Design review of a minibinder for a Xaa-Pro dipeptidyl-peptidase C-terminal domain

The starting design is an 85-residue minibinder that lays its strands and both terminal loops against a Xaa-Pro dipeptidyl-peptidase C-terminal domain-containing protein from an unclassified Lentisphaerota. The target sequence may be just one domain of that protein. All structures and binding effects described here are predicted by computation, not measured in a laboratory.

Target: MKAERTWRDGDTVEIDMPAKLAVTVWPRTGSVTVDRGPLSYSVRIEEDWHRAGGTDTWPEWEVFPKSPWNYGLAIDRADPVASLEVKEKPVSTTQPWTLDAVPIEITAHARRIPNWRIEDNTVQALRQSPVRSDQPEETIRMVPLGCARLRMSCLPVIDNGPDAREW

Starting design: GDEMRYVEVPVPADASEEQIKEAVKKALRLSKKRGLSYVQIIEDGTYEVFLPPSPDGLLRVIVDYDEETDEVEILNVKFQPYLRR

The binder's N-terminal loop covers the target's Glu62 to Pro65 and reaches Arg149. In the first strand, binder Gln40 hydrogen-bonds to the backbone of target Ser153 and Cys154, and Glu43 pairs with target Arg28. Binder Phe50 and Leu58 rest against target Arg151. In the last strand, Lys78 pairs with target Asp35 and Gln80 bonds to target Pro38 and Ser40, before the tail runs past target Trp97.

The first design combines Arg5Leu, Phe50Trp and Arg60Val, and is predicted to bind about as well as the start. Loop residue 5 gives up its salt bridge to target Glu62 and its contact with Phe64, settling against Glu60. In the strands, Trp50 keeps target Arg151 but loses Leu145, and Val60, like the arginine, only grazes the target. Binder Tyr6 gains a backbone hydrogen bond to target Trp61, which may offset the losses. The changes are not kept.

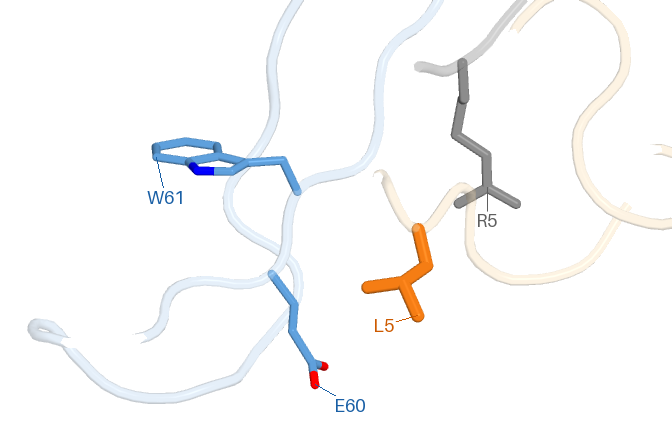
Arg5Leu near target Glu60 and Trp61, with the old binder overlaid on the new pose, the old side chain gray, the new one orange and target residues blue. The close-ups each come from a single predicted structure, whose polar contacts are dashed; the description keeps to bonds found in a majority of the models.

The Arg5Tyr, Leu58Asp and Lys78Leu variant looks, in prediction, like a far worse binder than the best design so far, and is dropped. It cannot be placed reliably on the target, so its contacts are unknown. The changes remove the side chains that pair with target Glu62 and Asp35, and put a charge where the third strand's leucine lay against target Arg151. Burying that carboxylate could be costly, but no single change can be blamed.

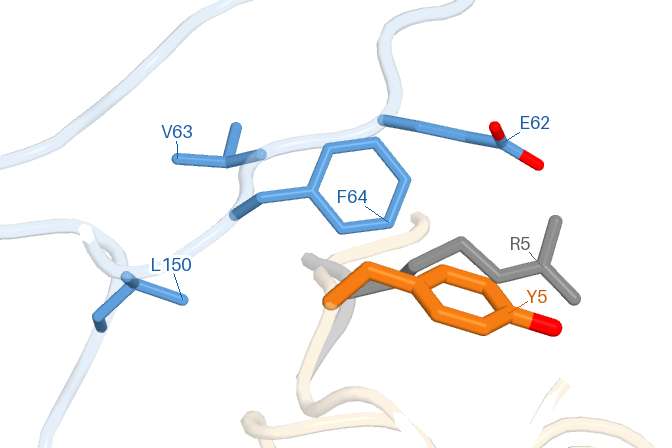
Arg5Tyr with target Glu62, Val63, Phe64 and Leu150.

Leu36Phe, Ser37Ala and Glu43Arg together are expected to leave the binder about as potent as the best design so far. In the loop, the larger Phe36 reaches target Val123 and Leu150, while Ala37 lacks the hydroxyl that bonded to the backbone of target Arg149. Arg43 replaces the salt bridge to target Arg28 with a like-charge encounter. Added hydrophobic contact may balance these polar losses. The starting design stays.

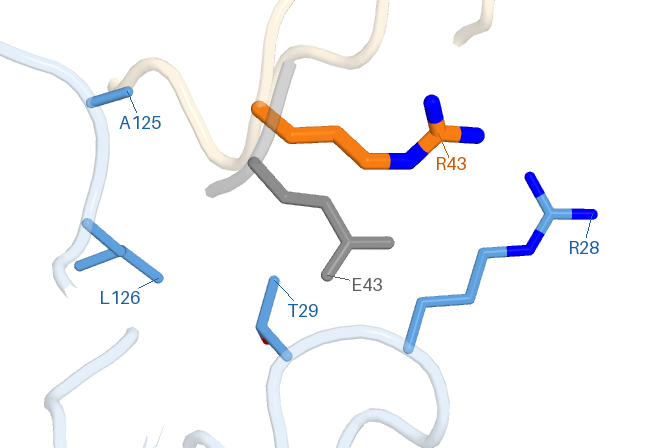
Glu43Arg with target Arg28, Thr29, Ala125 and Leu126.

Next comes Gln80Met, and the predicted call is reduced binding. In the last strand, the glutamine hydrogen-bonds to the backbone of target Pro38 and Ser40 and to the Ser40 side chain. Methionine is similar in length but has no amide, and the model finds no dependable placement for this binder. The site appears to need polar bonding as well as filling, so Gln80 remains.

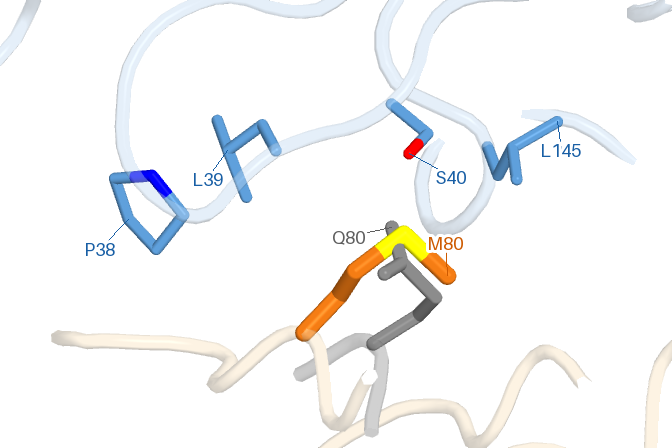
Gln80Met with target Pro38, Leu39, Ser40 and Leu145.

After Lys78Glu and Tyr82His, the computed affinity is about the same. Reversing the charge at binder position 78 removes the salt bridge to target Asp35 and the contact with Pro38. In the tail, His82 lies against target Trp97 and Gly146, whereas tyrosine only brushed Gly146. Either the salt bridge matters little here or the histidine compensates. Neither change is carried forward.

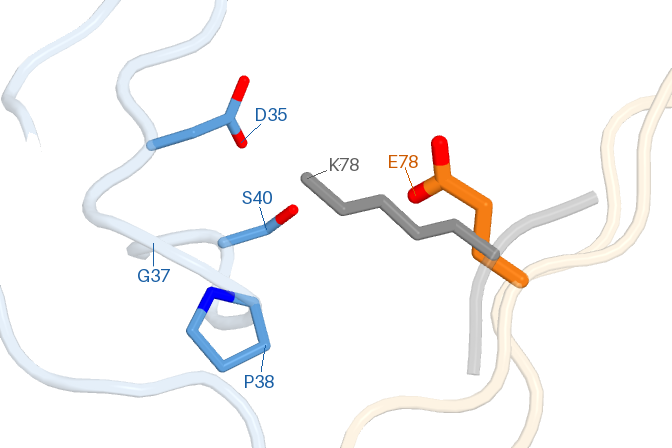
Lys78Glu with target Asp35, Gly37, Pro38 and Ser40.

For Arg85Val, the prediction is essentially no change from the best design so far. The binder's last residue leaves target Trp97 and only skims Ser92, and binder Leu83 loses target Pro144 and Cys147. The tip of the tail seems to contribute little, as is common for a chain end. The change is set aside.

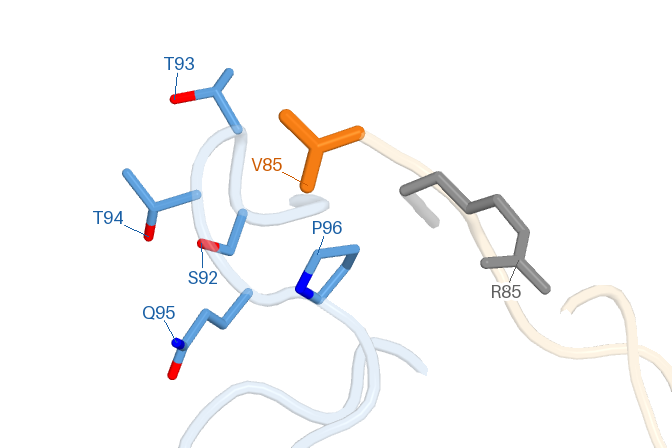
Arg85Val near target Ser92 to Pro96, with the old binder overlaid on the new pose.

The Tyr82Ser variant is modelled as a better binder than the best design so far, and takes its place. Where the tyrosine hardly met target Gly146, serine hydrogen-bonds to its backbone. A short hydroxyl side chain plausibly fits this close approach better than a ring does. The tail also adjusts, with binder Arg85 gaining a backbone hydrogen bond to target Pro96 and Leu83 leaving Trp97.

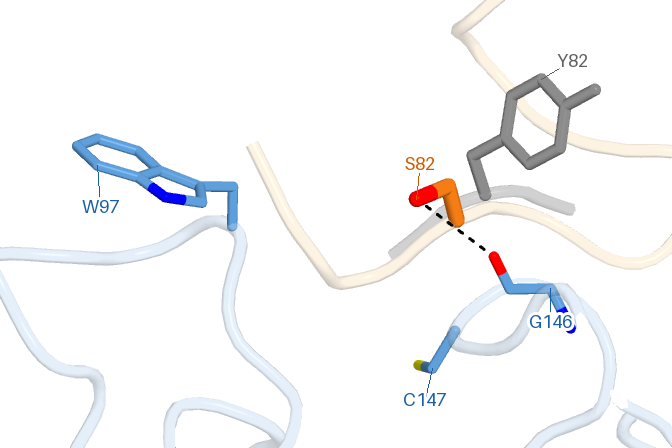
Tyr82Ser with target Trp97, Gly146 and Cys147.

Leu83Arg is expected to make the binder about equally potent, relative to the best design so far. This tail residue moves from target Pro103, Pro144 and Cys147 to Gln95, Trp97 and Thr98, and gains a hydrogen bond from its backbone to target Arg149. Binder Arg85 loses its bond to target Pro96. One set of contacts seems to be traded for an equivalent one, and leucine stays for this round.

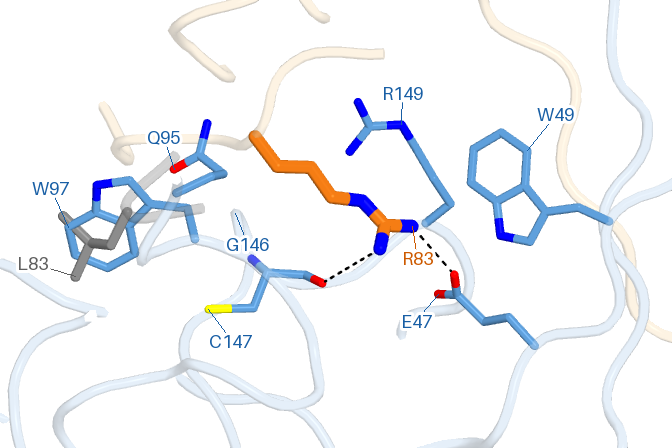
Leu83Arg with target Gln95, Trp97, Gly146, Cys147 and Arg149, with the old binder overlaid on the new pose.

The next design pairs Asp2Ser with Gln40Asn, and the predicted call is weaker binding. Near the N-terminus, Ser2 loses target Ile118. In the first strand, Asn40 bonds to the backbone of target Arg151, giving up the glutamine's bonds to Ser153 and Cys154 and its contact with Met152. Asparagine keeps the amide but is one carbon shorter, so lost reach is a likely cause, though Ser2 may share the blame. Both are discarded.

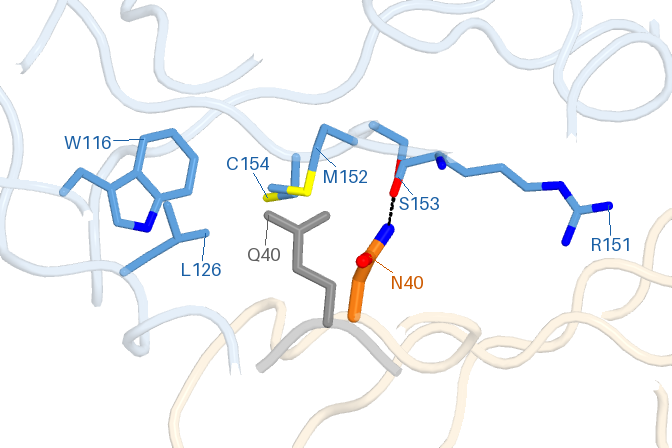
Gln40Asn with target Leu126 and Arg151 to Cys154.

After Asp2Val and Gln40Phe, the modelled affinity is lower than that of the best design so far. Val2 keeps target Ile118 and adds Trp69. Phe40 nestles against target Val123, Arg151 and Met152, but cannot hydrogen-bond to the backbone of Ser153 and Cys154. Both replacements of Gln40 lose those bonds, which suggests that hydrophobic contact does not substitute for them, although each comes with a change at position 2. This pair is also dropped.

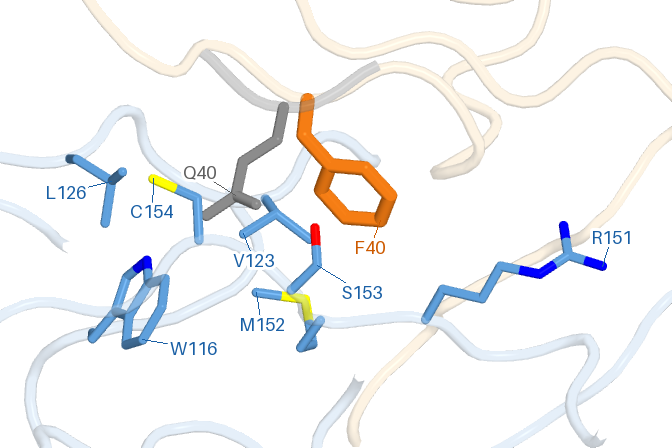
Gln40Phe with target Trp116, Val123 and Arg151 to Cys154.

Pro53Leu with Leu83Arg gives a predicted improvement on the best design so far, and both are carried forward. Loop position 53 has no lasting contact with the target as either residue. Arg83 again leaves target Pro103, Pro144 and Cys147 for Gln95 and a backbone bond to Arg149. The pose shifts, bringing binder Leu58 onto target Leu145 and Lys78 onto Pro38 and Ser40. Since Leu83Arg alone is neutral, Pro53Leu appears to matter, by itself or in combination. It may let the loop relax, but its contacts offer no explanation.

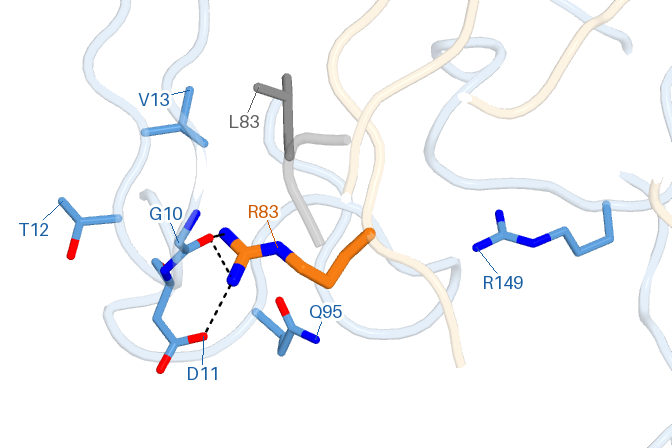
Leu83Arg with target Gly10 to Val13, Gln95 and Arg149, with the old binder overlaid on the new pose.

The Arg83Tyr variant is computed to be neither a better nor a worse binder than the best design so far. Tyrosine keeps target Gln95 and adds Trp97, while the backbone bond to Arg149 disappears. With leucine, arginine and tyrosine all accommodated, this tail position looks permissive. Arg83 is retained.

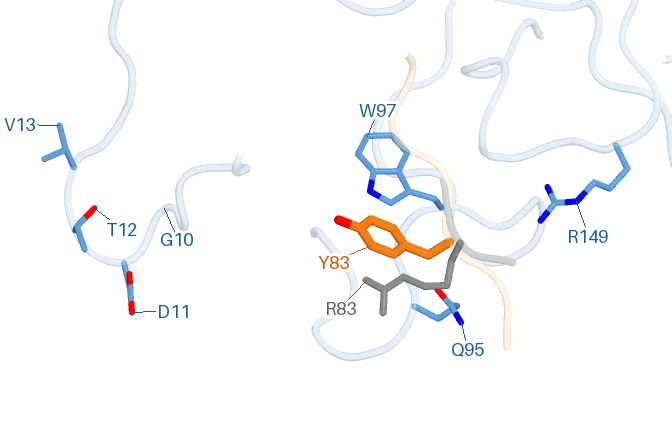
Arg83Tyr with target Gly10 to Val13, Gln95, Trp97 and Arg149.

Phe50His, Lys78Asn and Pro81Met are expected to render the binder less potent than the best design so far, and are not kept. His50 still lies on target Leu145 and Arg151 and adds a hydrogen bond to Arg151. Met81 covers target Leu39 and Trp97, as proline did. The clearest loss is at Asn78, which lets go of target Asp35, Pro38 and Ser40. Yet glutamate was tolerated there in an earlier design, so a more polar ring at 50 or a floppier tail without proline could also be responsible.

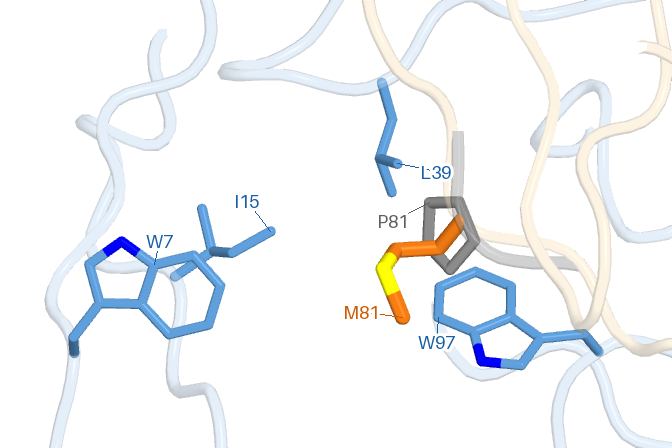
Pro81Met with target Trp7, Ile15, Leu39 and Trp97.

For Gln80Tyr, the predicted call is a large reduction in binding, and the change is rejected. Tyrosine still contacts target Leu39, Ser40 and Leu145, and hydrogen-bonds to Ser40, but the bonds to the backbone of Pro38 and Ser40 are gone. Binder Lys78 also loses target Asp35, and Glu43 loses Trp26 and Thr29, so the ring may be unseating the binder. Together with the methionine result, this points to a need for glutamine's amide.

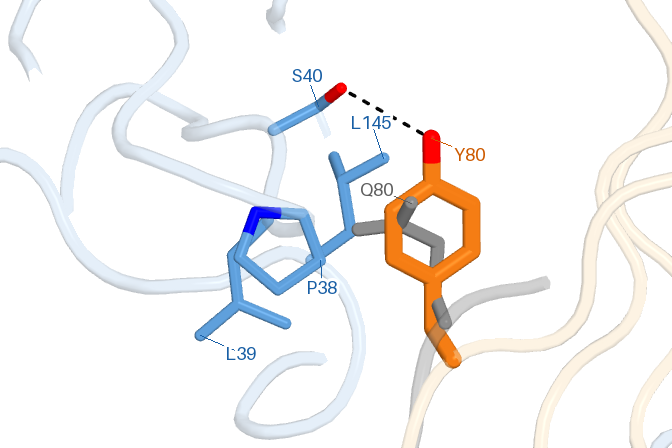
Gln80Tyr with target Pro38, Leu39, Ser40 and Leu145.

After Tyr38Ile, Ser54Asp and Arg84Pro, the predicted affinity is higher, and all three are kept. Loop positions 38 and 54 stay off the target, and position 84 only grazes it, at Arg149 before and Gln95 after. Binder Leu36 gains target Pro65, while Arg83 trades its backbone bond for a like-charge contact with target Arg149. These contacts do not explain the gain. Proline may stiffen the tail, but none of the changes is tested alone.

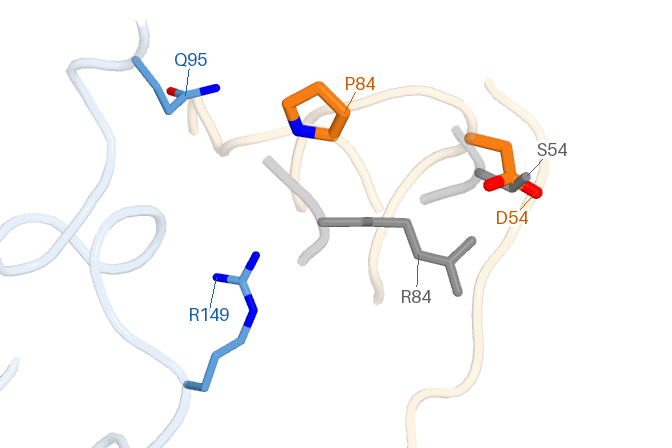
Arg84Pro and Ser54Asp, with target Gln95 and Arg149.

This last design is the best overall, carrying Tyr38Ile, Pro53Leu, Ser54Asp, Tyr82Ser, Leu83Arg and Arg84Pro. It is predicted to bind far better than the start, with a confidently modelled interface.

Final design: GDEMRYVEVPVPADASEEQIKEAVKKALRLSKKRGLSIVQIIEDGTYEVFLPLDPDGLLRVIVDYDEETDEVEILNVKFQPSRPR

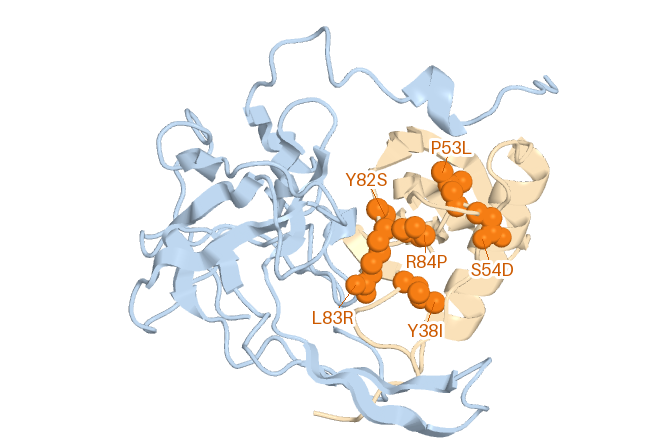
The final complex, with the target pale blue, the binder pale orange and side chains that differ from the start as orange spheres.

For this target, the predictions favor side chains that hydrogen-bond to its backbone. The best-supported are glutamine at binder position 80, facing target Pro38 and Ser40, and serine at 82, facing Gly146. Glutamine at 40, facing target Ser153 and Cys154, is also favored, on less direct evidence. Around them, the final model places hydrophobic Phe50 and Leu58 on target Leu145 and Arg151, Pro81 on Leu39 and Trp97, and Lys78 beside Asp35. Binder positions 83 and 85 accept varied side chains, and loop positions off the interface are worth exploring. The predictions argue against methionine or tyrosine at 80 and, more tentatively, against a shorter or aromatic residue at 40 or an acid at 58.